Nanobody edits against a Crp/Fnr family regulator

A serine near the end of a helix, just ahead of a short loop, marks the nanobody's site on the target, a Crp/Fnr family transcriptional regulator from Alphaproteobacteria. Every structure and outcome here is computed, and none is measured.

Target: MNTDSPSCLVQKLSHYVALDEHSLDSISRLERDERDFSKNDEIYQGGDENTYLYVVKRGWLYSYADMKDGRRQITEIHHPGDIVGFPDIAFDQRTSVLRAAEDVRLCPFPKKDLDEVFSQAPQLAALLFALSVRNQVILTDFLRAVGRMSARERIAYLLLDLRSRLRIANKSMTTTFRLPLNQTEISDVLGLTNVYVSRSFAALEKDGMIRRSNGHVEILEEEKLAKICDFVDRHVGLDTSWFPPSNG

Starting nanobody: DVQLQESGGGSVQAGGSLTLSCTASGLDFSDYNMGWYRQAPGKERELIATIFPKGTKYYKDSVQGRFIITRDNTGDNTKSTVTLQMNRLKPEDTAVYYCNTDDWSAEEDTWGQGTRVTVSS

Predicted complex (target, then binder):
């Protein structure tokens, strides 16, 4: 195991607060076990017993719900540094499907292990809570995008949101990033047809806003792209003034 | 231009202590991770300690508990000082020590000259 660099979870959380040794030890325990999954593996399905959470170490995943007519809505995309399964902690059964978008490495940990975080790392617990409630705002922004934005605006929003999230856990990332989602998956995120997704990407490329190559997207005009969708970056900052003091 | 200046190296016997200092200038470093790296003879440069803008300190296992990274949060934002207190030094710690940020790829033209630490038995 290479221990030369902080994990993506440590990097993401350290963006918002100073993690103390207790918090770093707690994170290390959550990341102790690793398991690899292949592209298209379903880690769990709706109705499954809900006893584990997962830290994403490498690769992308998404959560989705099926509709009776075979359509699906992808409700969340998960990246390295995310903890997957938080919406389910209130329930004893999974509320959605978790599927690997590519080959992934996850760190499973029992839901029960959150006891130790809450009792021994209250600043980390406050941070995890704040990130979870912030996700509600992000989902509300996404609801507005799907409900009111054009295809061009939705794609602009998605690309900017993805880049902002990825940069939090990897500050060395450039204006180019991998997008390991196929067109059907992107369509299922955005609530659009494959045709509209294809046309809207092409329009953004023609306008010089983005470039696509070999599964990567480069954002050429970040400010202009942000103006297209009135993008508000929810990932950069967090109000931590209400957090408890660290266990020092 | 970004400039990185390491100092504080020297020769010390095993069990001793040294304090390394790094002055970084030419950019506002307040939002950057800053790190200490070392390169032993015949080996590749390795990251051994990182301090995040908000204050998280992260250490490679081989130095955890012996080294302390700190950052000067006072004064002018056009210069930053990062310090590495090295305690209970071992011969294996013998290396040239460099500071840099880990927020971008460290090219050879952005590295300082480093400061040499020699730990004798």

Numbering runs sequentially along each chain, without an antibody scheme. The serine is target S14. In the binder's CDR2, T56 hydrogen-bonds to it and to the backbone of target V17 and L19, while resting against S14, L19 and L24. Binder F52, K54 and Y58 make the surrounding contacts. Framework K60 forms a salt bridge with target D4, and D103 in CDR3 meets target K171. Each round edits the baseline, the best design so far, which changes only when a variant ranks higher.

Round 1 makes the binder edits F52Y and D102S. F52 lies against target P6, Q11 and S14, while D102 in CDR3 has no lasting contact. The variant ranks lower. It has no reliable pose, so a poor fit for the added ring hydroxyl is only a possibility.

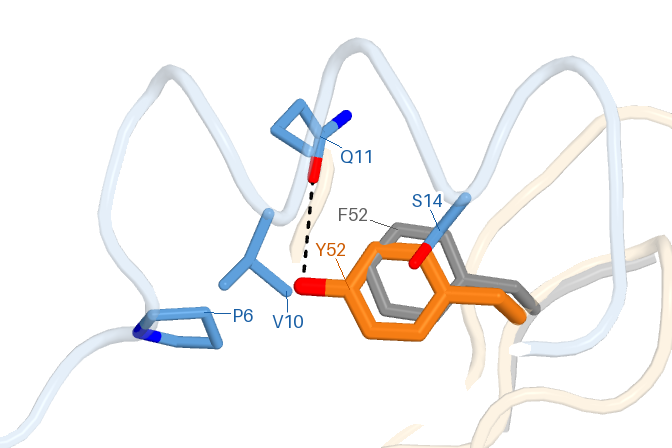
F52Y beside target P6, Q11 and S14, with the old side chain gray, the new one orange and target residues blue. Here and below, any dashes link polar atoms that lie close in one sampled model; the text goes by what most predictions agree on, which may be fewer bonds.

Round 2 pairs T56I with W104Q. T56 bonds to target S14 and the loop backbone, and W104 in CDR3 grazes target S172. Predicted affinity decreases sharply. No dependable pose emerges, but isoleucine replaces a hydroxyl with nonpolar bulk, which probably disrupts the hydrogen bonding.

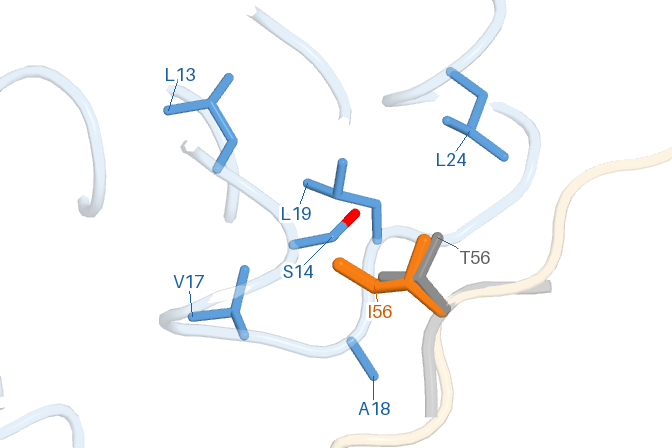
T56I laid onto the baseline pose, near target S14, V17, L19 and L24.

Round 3 tries K54V and G55S in CDR2, where K54 rests on target V17 and G55 brushes A18. The calculation strongly disfavors the pair and cannot place the binder with confidence. Valine may lack lysine's reach, or losing glycine may strain the turn leading into T56.

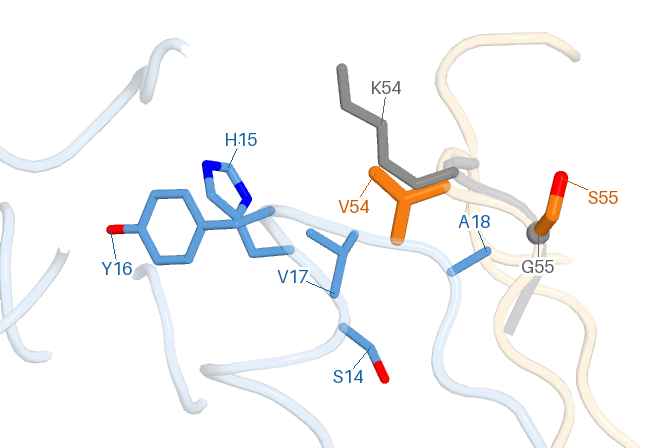
K54V and G55S overlaid on the baseline pose, beside target S14 through A18.

Round 4 introduces F52K and T56E, changing the ring on target P6, Q11 and S14 and the threonine bonded to the loop. The edits are predicted to be very damaging. The new contacts are uncertain, though charges plausibly suit these close-packed positions poorly, and glutamate cannot donate a hydrogen bond as threonine does.

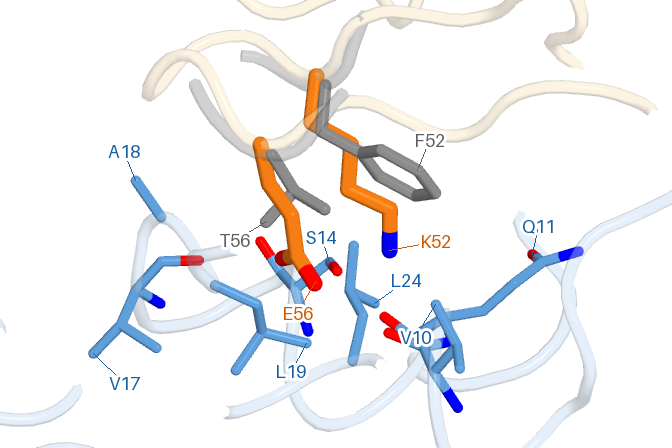
F52K and T56E on the baseline pose, with target Q11, S14, V17 and L19.

Round 5 combines G55S with Y58V. G55 skims target A18, and Y58 lies on target S5 and P6. Predicted affinity decreases. S55 still only skims A18, while V58 keeps P6, loses S5 and reaches L24. Binder T50, F52 and K54 gain contacts with target P6, V10 and H15, respectively. These may not make up for losing a broad ring, although G55S could also contribute.

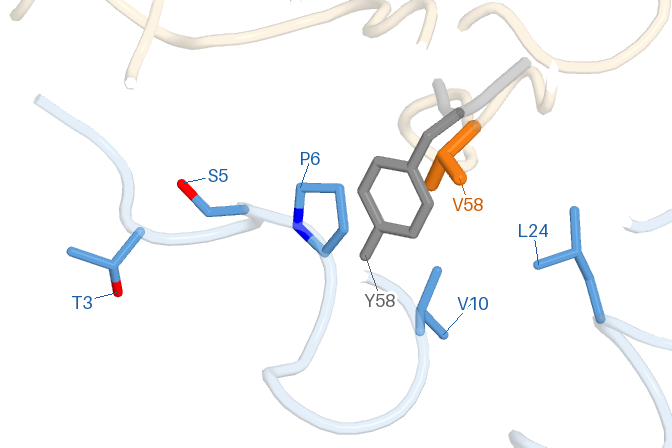
Y58V among target S5, P6, V10 and L24.

Round 6 makes K54R and T56V, at the lysine on target V17 and the threonine bonded to S14, V17 and L19. The design ranks far lower, with no trustworthy pose. Valine has nearly threonine's shape, which points to the missing hydroxyl, but arginine's share cannot be separated.

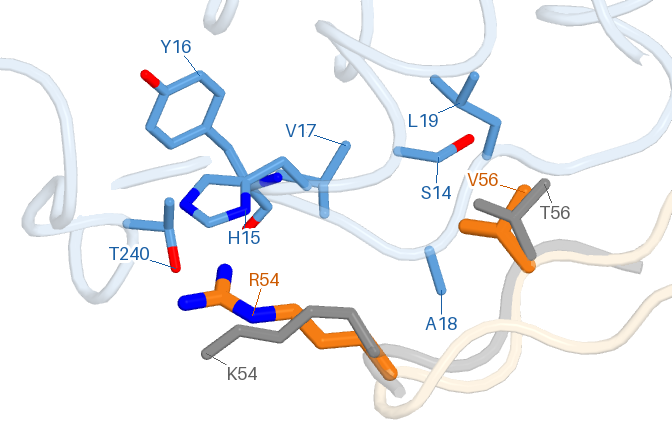
K54R and T56V superimposed on the baseline pose, near target S14 through L19.

Round 7 brings F52I and T56N to two residues that both touch target S14. The pair is heavily disfavored by the calculation, and its placement is unresolved. Asparagine is polar but may hold its bonding groups in the wrong places, while isoleucine lacks phenylalanine's flat face.

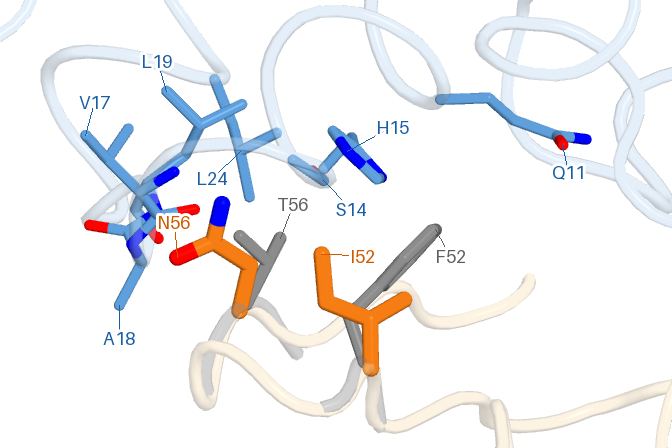
T56N and F52I on the baseline pose, beside target Q11, S14, V17 and L19.

Round 8 tests F52D and D103E. F52 covers target P6, Q11 and S14, and D103 leans on target K171. A large decrease in predicted affinity follows. No clear pose is found, but trading a hydrophobic ring for a small charged group seems a likelier cause than lengthening an acid.

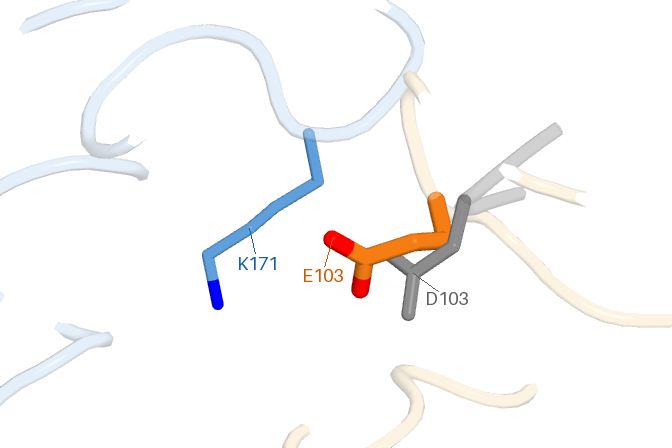
D103E laid onto the baseline pose, next to target K171.

Round 9 joins T56L to D103Q, altering the residue bonded to the target loop and the one against K171. The variant ranks much lower. Its contacts cannot be assigned, though leucine's side chain has no way to replace threonine's hydrogen bonding.

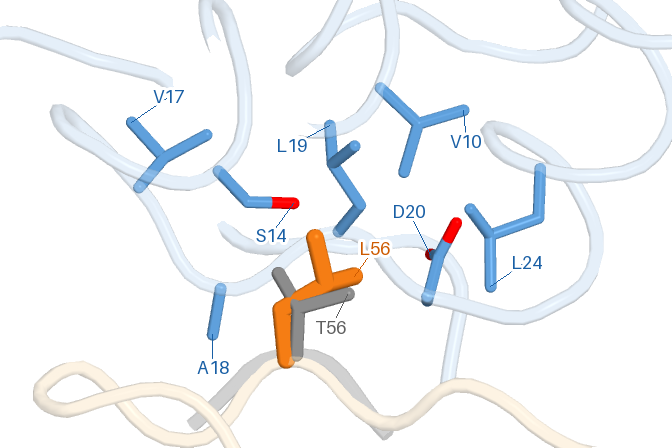
T56L overlaid on the baseline pose, with target S14, V17, L19 and L24.

Round 10 edits the same positions, facing the target loop and K171, with T56F and D103S. This is predicted to be severely damaging. The pose is again uncertain, and a phenyl ring is probably too large and too nonpolar for the space beside the loop backbone.

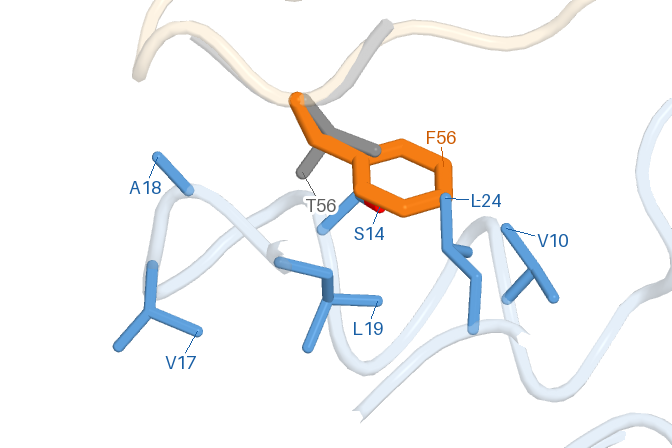
T56F on the baseline pose, among target V10, S14, L19 and L24.

Round 11 makes P53T and Y58W in CDR2. P53 has no persistent target contact, and Y58 sits on target S5 and P6. Predicted affinity increases greatly, and the variant becomes the baseline. W58 keeps both contacts and adds target D4, while T53 makes none that lasts. The larger ring probably covers this N-terminal stretch more fully, though replacing proline may also help by altering the CDR2 backbone.

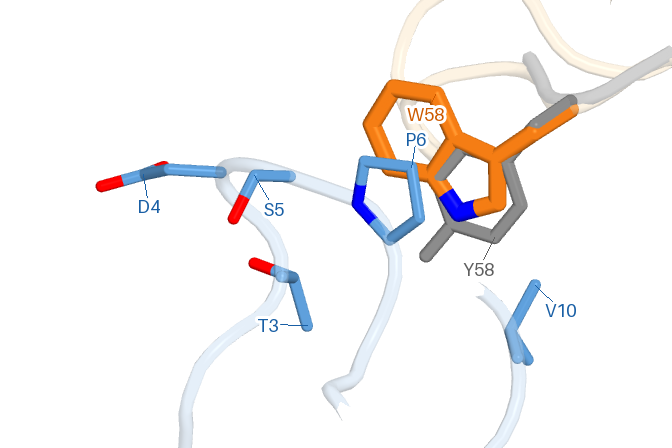
Y58W beside target D4, S5 and P6.

Round 12 applies F52Y and W104Y to the new baseline. F52 touches target P6, Q11 and S14, and W104 lightly brushes target K171 and S172. The calculation disfavors the edits. Y52 retains Q11 and S14 but loses P6, and Y104 has no stable contact. The hydroxyl may shift the ring off the proline, although the loss of tryptophan could matter too.

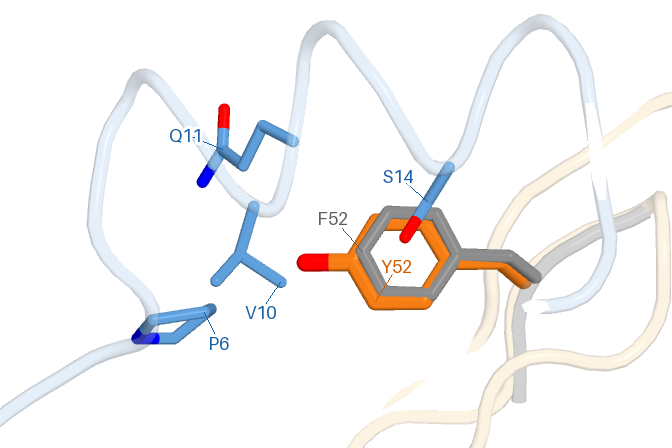
F52Y with target P6, V10, Q11 and S14.

Round 13 makes D103S and E107D in CDR3. D103 rests on target K171, and E107 has no regular partner on the target. The design ranks higher, so both edits join the baseline. S103 stays on K171, binder D102 now meets that lysine too, and D107 remains unengaged. Serine may let the neighboring acid approach, but neither edit is tested alone.

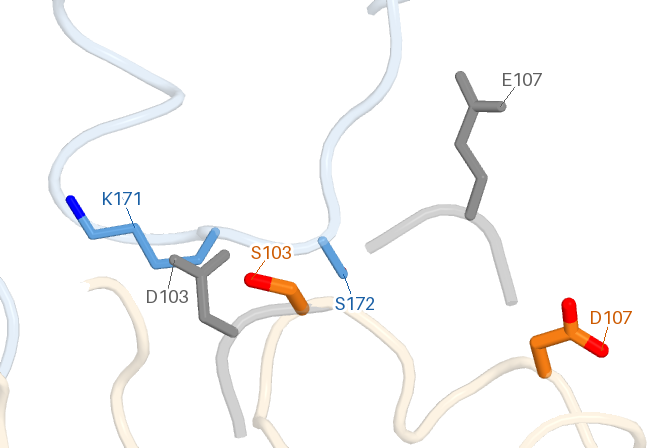
D103S and E107D, shown with target K171 and S172.

Round 14 combines F52Y and T56V. F52 still lies on target P6, Q11 and S14, and T56 still bonds to S14 and the loop backbone. Predicted affinity decreases steeply, and the baseline stays. There is no reliable pose, but both edits appear in earlier lower-ranking pairs, and the lost threonine hydroxyl is again a plausible cause.

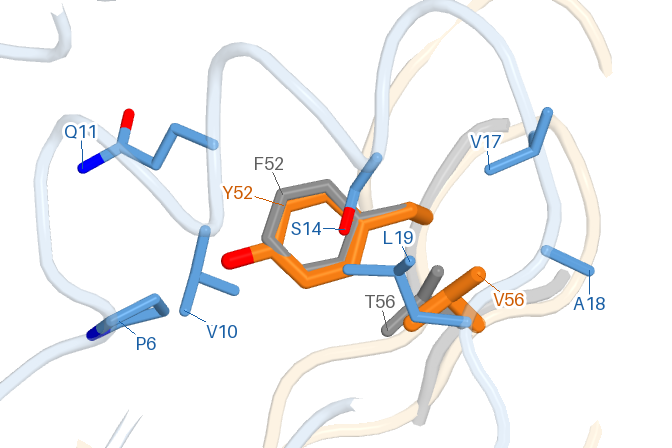
F52Y and T56V laid onto the baseline pose, near target P6, Q11, S14 and L19.

The best design comes from round 13 and carries P53T, Y58W, D103S and E107D. It ranks far higher than the start, and its interface is predicted with confidence. In that model, framework L47 also touches target S5, and binder K54 lies against target Y16 as well as V17.

Final nanobody: DVQLQESGGGSVQAGGSLTLSCTASGLDFSDYNMGWYRQAPGKERELIATIFTKGTKWYKDSVQGRFIITRDNTGDNTKSTVTLQMNRLKPEDTAVYYCNTDSWSADEDTWGQGTRVTVSS

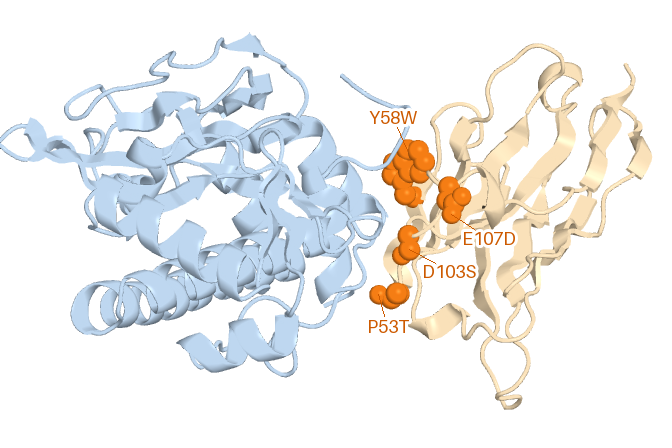
The whole final complex, with the target pale blue, the binder pale orange and side chains that differ from the start as orange spheres.

The predictions favor an interface carried by CDR2, though paired edits make each position's preference an inference. The clearest is threonine at binder position 56, small and able to hydrogen-bond where the target helix gives way to a loop. Around it, they favor phenylalanine at 52 against target P6, Q11 and S14, and a broad ring at 58 over target D4 through P6, best seen as tryptophan together with T53. Binder K54 and G55 stay beside the loop, and the untested K60 supplies the salt bridge. CDR3 has more latitude, with D102 and a small, polar S103 meeting target K171. The predictions argue against nonpolar, charged or larger residues at 56, against removing or hydroxylating the ring at 52, and, less clearly, against serine at 55 or a small side chain at 58.